User: How does this 70-residue minibinder sit on its target, a globin from Gammaproteobacteria?

Target: MTTHRDLAALLGRERISAVVADFYDRVRHDPELGPTFAGVRDWDEVKARIGHFWWIDLGGQRYRDDVYNPHTVHRHFGVRPGQVDPWLRLFEATVRDHLPAELAEVWLTRARRMADWVRTELQNPTSNKKQED

Starting design: SAERAALLRIIELLETSKSADEFVQRFNREIDSLDVPPQVFGKIVVNLYMPKGPYRAEAAEVIRFIRSQL

The two are predicted to dock like this:
Amino acid sequence: MTTHRDLAALLGRERISAVVADFYDRVRHDPELGPTFAGVRDWDEVKARIGHFWWIDLGGQRYRDDVYNPHTVHRHFGVRPGQVDPWLRLFEATVRDHLPAELAEVWLTRARRMADWVRTELQNPTSNKKQED
Amino acid sequence: SAERAALLRIIELLETSKSADEFVQRFNREIDSLDVPPQVFGKIVVNLYMPKGPYRAEAAEVIRFIRSQL
């Protein structure tokens, strides 16, 4: 029996990528979040990198070699701490549009943990020095 | 405390896993039952979800960081 910890196996790469792609399409058109990302030149690459991140977080085996740090990406685009809650609300709406409530809640529990980390990192700019080399 | 127990369990998982993939799979199986501080979770993401170097080096860095929190 597949457990909630096996969401990557249950959904597969294509469905996870589709949810992430839809989310960032919504971000691009969101009046509060969209302007922060006006400088993005390759949305397909953004979607691919973040889709891979969620794949790993949901139990998938790594399939890309590039290094991803969500904190550094958010700093690069000037994401503010006050944008974390609007980001999370939009992510919740997107995941709930794609998945049954029980499965959505598994992913959203992980997303809330990620949001806590991002919020903490944005309030303490020296906590992740690896990307500032 | 629950946080201290979670940190010690993560160290155990790091020491007994043979690869980043193995560690991440085991960690994800337990994460919902562990009280993992955000800064430790972030270190795991940076060093182990997409490691830049050999597993033993990445795990040692995370262990060193976790021990600094105890």

Expert: Every structure and outcome here is a computed prediction, not a measurement. The binder's third helix lies against a target helix, with P38 on target D116 and W117, F41 on R113 and M114, and V45 and V46 on W117. In the following loop, binder Y49 rests against target F53, I56 and D57 and hydrogen-bonds to D57. From the second helix, binder N28 hydrogen-bonds to target R110 and the backbone of I56. This design is our first template, the running best against which each variant is compared. All mutations are in the binder.

User: What does P51Y do?

Expert: P51, in the loop after the third helix, only grazes target R62. With tyrosine there, the modelled interaction gets much weaker, and no reliable binding arrangement emerges. Proline's rigidity may help position the neighbouring binder residues Y49 and M50.

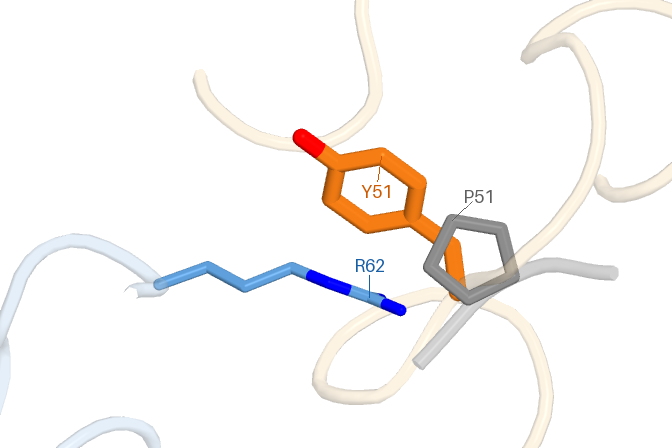
P51Y is shown with target R62, with the old side chain in gray, the new one in orange and target residues in blue. The close-ups each come from a single predicted structure, whose polar contacts are dashed; a bond that most other predictions lack is treated as absent in the text.

User: What about R29W?

Expert: R29, in the second helix, hydrogen-bonds through its backbone to target R5. This variant is far less likely to bind, by the model, and cannot be placed with confidence. Tryptophan could make the same backbone bond, so the cause may be its bulk or the missing positive charge.

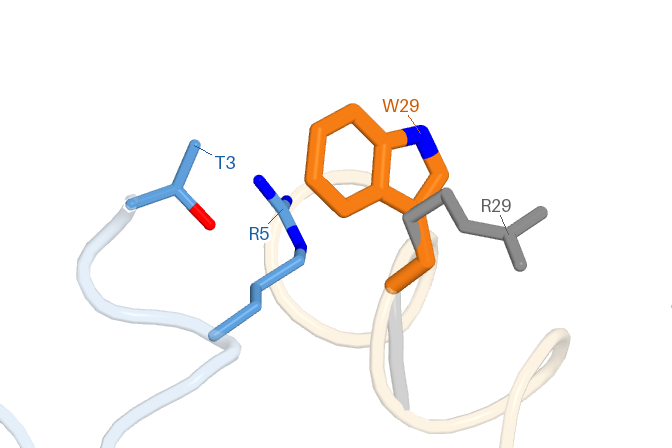
R29W is overlaid on the template's pose, near target T3 and R5.

User: And N47M?

Expert: N47 sits in the third helix and has no consistent contact with the target. The modelled interaction becomes much weaker, leaving the binder's position uncertain. The contacts do not explain this loss.

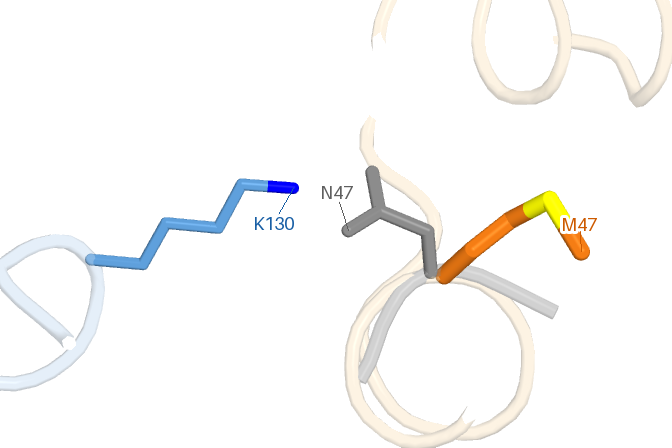
N47M is overlaid on the template's pose, with target K130.

User: How does P38E fare?

Expert: P38 lies against target D116 and W117, early in the third helix. The model makes binding far less likely and settles on no clear arrangement. A negative glutamate probably sits poorly beside the negative D116.

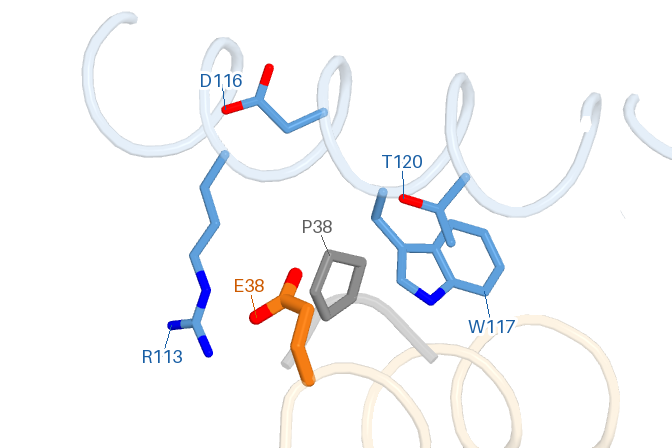
P38E is shown with target R113, D116, W117 and T120.

User: What happens with D32E+M50L?

Expert: Both are loop positions. D32 forms salt bridges with target R110 and R113, while M50 touches target H52, I56, V67 and Y68. Together the mutations greatly weaken the modelled interaction, and no dependable pose remains. The longer acid might misalign the salt bridges, or branched leucine might fit poorly, but their effects cannot be separated.

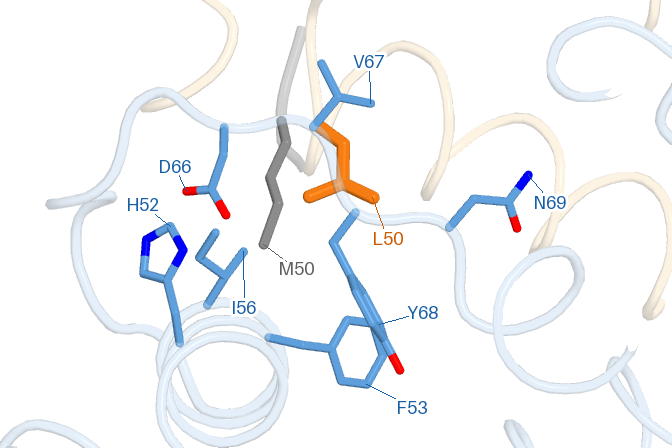
M50L is overlaid on the template's pose, among target residues including H52, I56, V67 and Y68.

User: What does G42Y do?

Expert: G42, in the third helix, just brushes target W117. Binding is much less likely by the model, which finds no convincing placement. The helices probably approach too closely here to admit a large ring.

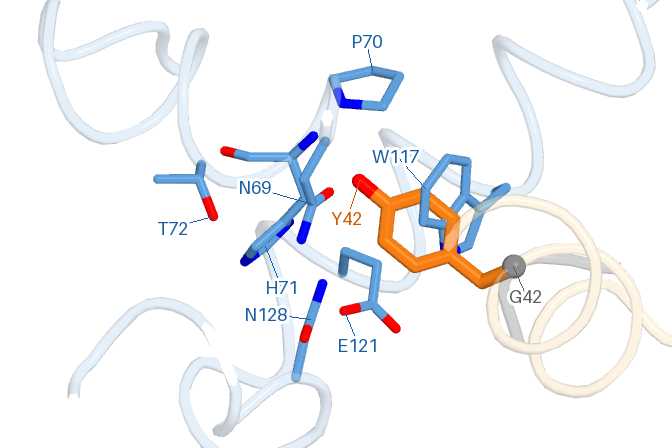
G42Y is overlaid on the template's pose, near target P70, H71, W117 and E121.

User: And S33I+M50D?

Expert: S33, in the loop before the third helix, makes only glancing contact with target R5, and M50 lies against target H52, I56, V67 and Y68. The modelled interaction gets much stronger, so this variant becomes the template.

The binder shifts. Its I33 now lies against target R110 and R113, with a backbone hydrogen bond to R113, while D50 keeps only target V67. Binder D21 gains contact with target R62, binder L34 meets target T109, and binder R29 trades its bond to target R5 for one to the backbone of G59. Binder N28 loses its backbone bond to target R110, and binder I31 leaves target R113. Isoleucine may cover the arginines' nonpolar stems, and aspartate may suit the vicinity of target R62, but neither mutation can be credited alone.

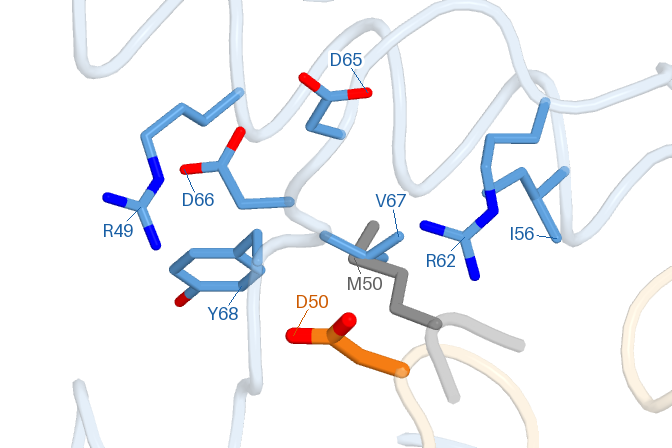
M50D is shown with target residues including I56, R62, V67 and Y68.

User: On that template, what does Q25I+F41K do?

Expert: Q25, in the second helix, hydrogen-bonds to the backbone of target G59, and F41 rests on target R113 and M114. This pair is far less likely to bind, by the model, and has no trustworthy pose. Isoleucine's side chain cannot hydrogen-bond, and lysine brings positive charge toward R113, so either could be responsible.

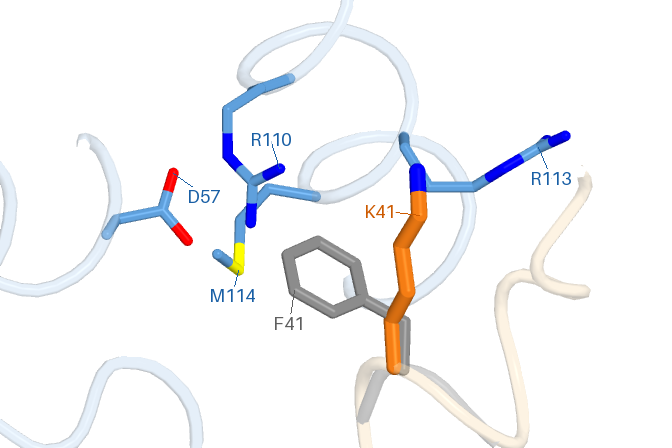
F41K is overlaid on the template's pose, with target D57, R110, R113 and M114.

User: How about G42Y+Y49E?

Expert: G42 still skims target W117. Y49 contacts target F53, I56 and D57, hydrogen-bonding to D57 and, through its backbone, to R62. The modelled interaction weakens sharply, with no clear placement. Glutamate removes the ring and may repel D57, but G42Y alone is already damaging in the starting design, so the share due to Y49E is unknown.

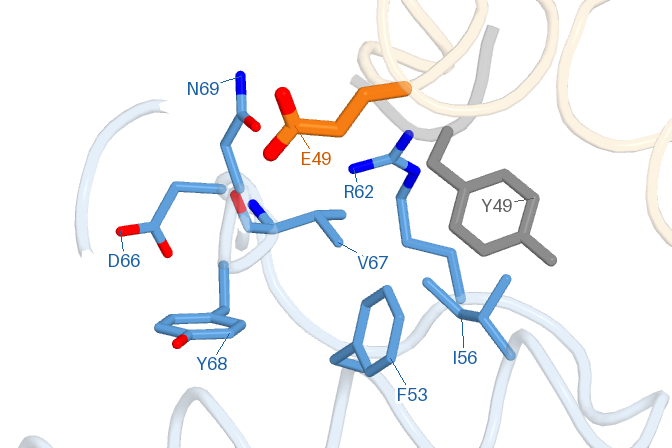
Y49E is overlaid on the template's pose, near target F53, I56, R62 and V67.

User: What comes of D21A?

Expert: D21, in the second helix, forms a salt bridge with target R62. With alanine, the design is much less likely to bind, by the model. A21 has no lasting target contact. The salt bridge from binder R29 to target D6 also disappears, as does the backbone bond from binder L34 to target R113. The charge pair with R62 may therefore steady the whole binder.

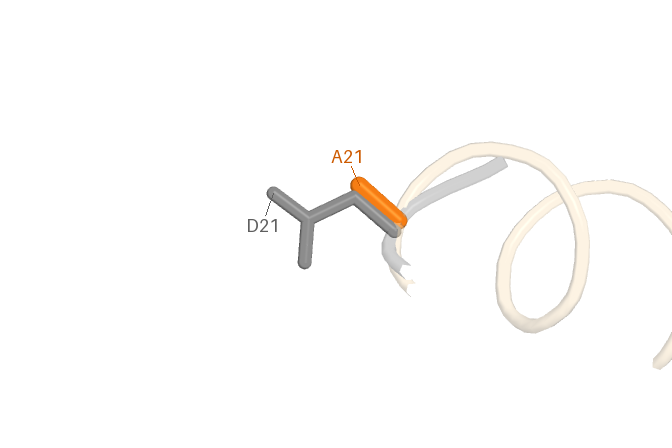
D21A is shown with the template overlaid on the variant's pose and no target residue close enough to draw.

User: And F41W+D50P?

Expert: F41 touches target R113 and M114, and D50 touches target V67. The result is a much weaker modelled interaction without a reliable pose. Tryptophan may be too large for its site, or proline may distort the loop; this variant cannot tell us which.

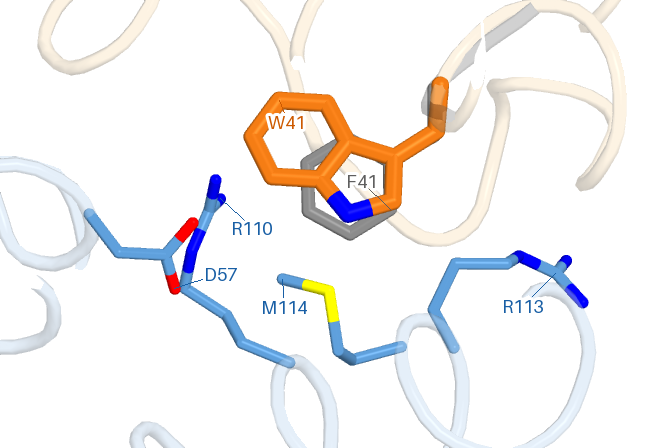
F41W is overlaid on the template's pose, with target D57, R110, R113 and M114.

User: What about F27R+P38E?

Expert: F27, in the second helix, scarcely reaches target R110, while P38 now lies against target R113, D116 and W117. By the model, binding becomes far less likely. The binder adopts a different pose, in which R27 has no stable target contact and E38 touches target H71, close to the like charge of target E121. This fits the earlier P38E result, though losing F27 could also disturb the binder's own fold.

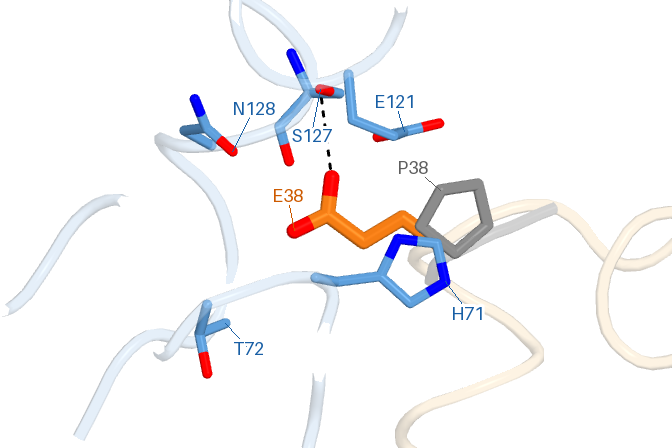
P38E is shown near target H71, T72 and E121, with the template overlaid on the variant's pose.

User: What does R29M do?

Expert: In this template, R29 forms a salt bridge with target D6 and a hydrogen bond to the backbone of target G59. Methionine leaves the modelled interaction much weaker. It touches target R5 instead, while binder V45 gains target P70 and binder I33 loses target R110. Taken with R29W, this suggests that nonpolar contact cannot replace arginine's charged, hydrogen-bonding tip.

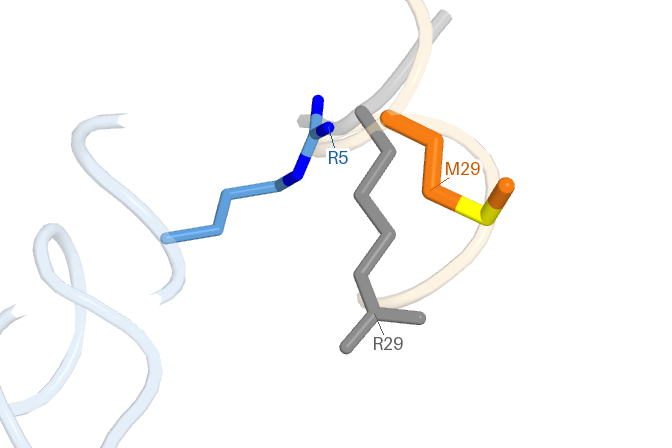
R29M is shown beside target R5, with the template overlaid on the variant's pose.

User: How does D50W fare?

Expert: D50 contacts only target V67. The variant is far less likely to bind, by the model. W50 reaches target H52, R62, V67 and Y68, but binder D21, N28 and R29 lose contacts with target R62, D57 and G59, respectively. The large ring seems to gain local packing at the expense of the second helix's fit.

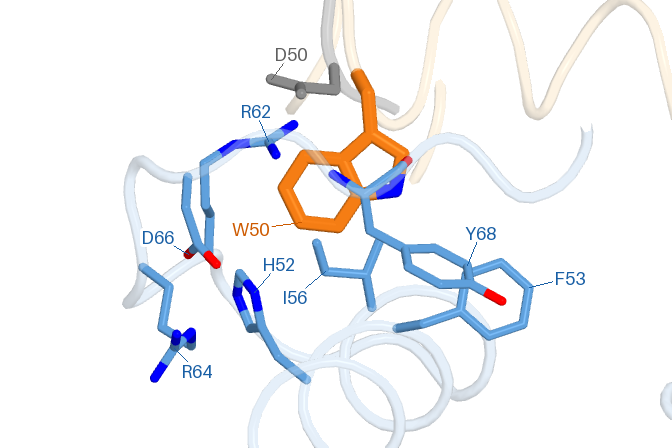
D50W is shown with target residues including H52, I56, R62 and Y68.

User: And P38A?

Expert: P38 rests against target R113, D116 and W117. The modelled interaction is essentially unchanged, and the template keeps proline. A38 retains the contacts with D116 and W117, suggesting that a small neutral side chain is enough and that glutamate's problem is its charge or length.

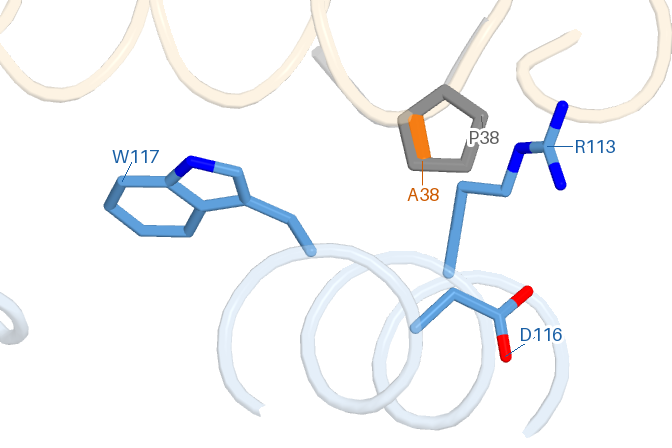
P38A is shown with target R113, D116 and W117.

User: What happens with F41Y?

Expert: F41 lies on target R113 and M114. The modelled interaction gets stronger, and the mutation joins the template. Y41 keeps both contacts, adds target D57 and W117, and hydrogen-bonds to D57. Binder Y49 also gains target V67. The likely reason is that the ring preserves the packing while the added hydroxyl reaches an acidic partner.

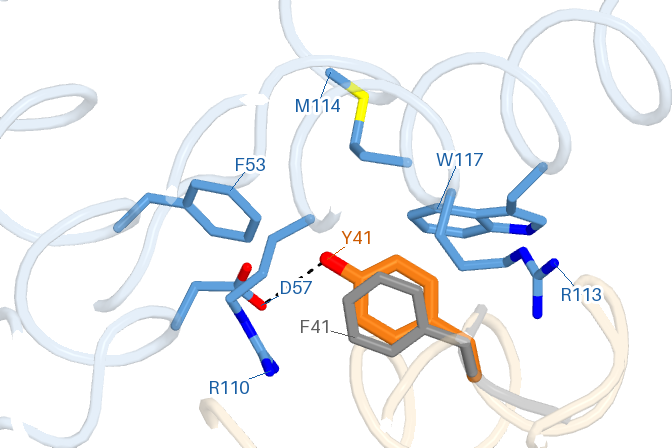
F41Y is shown with target F53, D57, R110, R113, M114 and W117.

User: Which design is best overall?

Expert: The one carrying S33I+F41Y+M50D. It has a confidently predicted interface and is far more likely to bind than the starting design, by the model.

Its sequence is: SAERAALLRIIELLETSKSADEFVQRFNREIDILDVPPQVYGKIVVNLYDPKGPYRAEAAEVIRFIRSQL

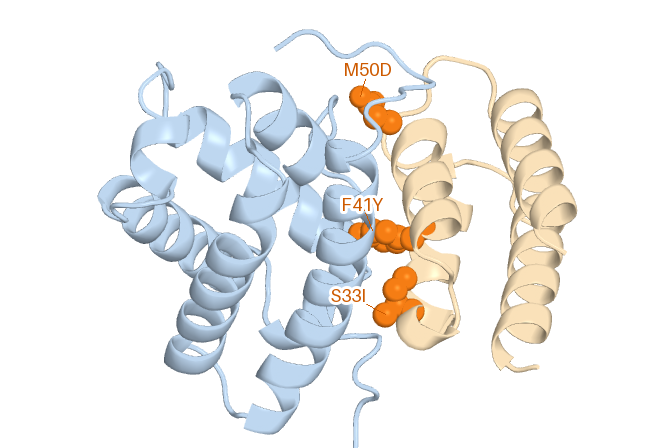
The whole final complex shows the target in pale blue and the binder in pale orange, with the side chains changed by S33I+F41Y+M50D as orange spheres.

User: So what does this target want from a binder?

Expert: The predictions favor a mostly nonpolar helix face against target W117, with a compact neutral residue at binder position 38, glycine at 42 and valines at 45 and 46. Tyrosines at binder 41 and 49 combine ring packing with hydrogen bonds to target D57.

Around that core, they favor polar anchors on the binder's second helix: aspartate at 21 for target R62, asparagine at 28 for target I56 and R110, and arginine at 29 for the backbone of target G59. In the binder's loops, isoleucine at 33, against target R110 and R113, and aspartate at 50, beside target V67, are supported as a pair.

They argue against glutamate at binder 38, large rings at 42, 50 or 51, and removing the charges at 21 or 29. Lysine or tryptophan at 41 and glutamate at 49 are suspect, though seen only alongside other mutations. Even binder N47 and P51, which make little or no target contact, appear worth keeping.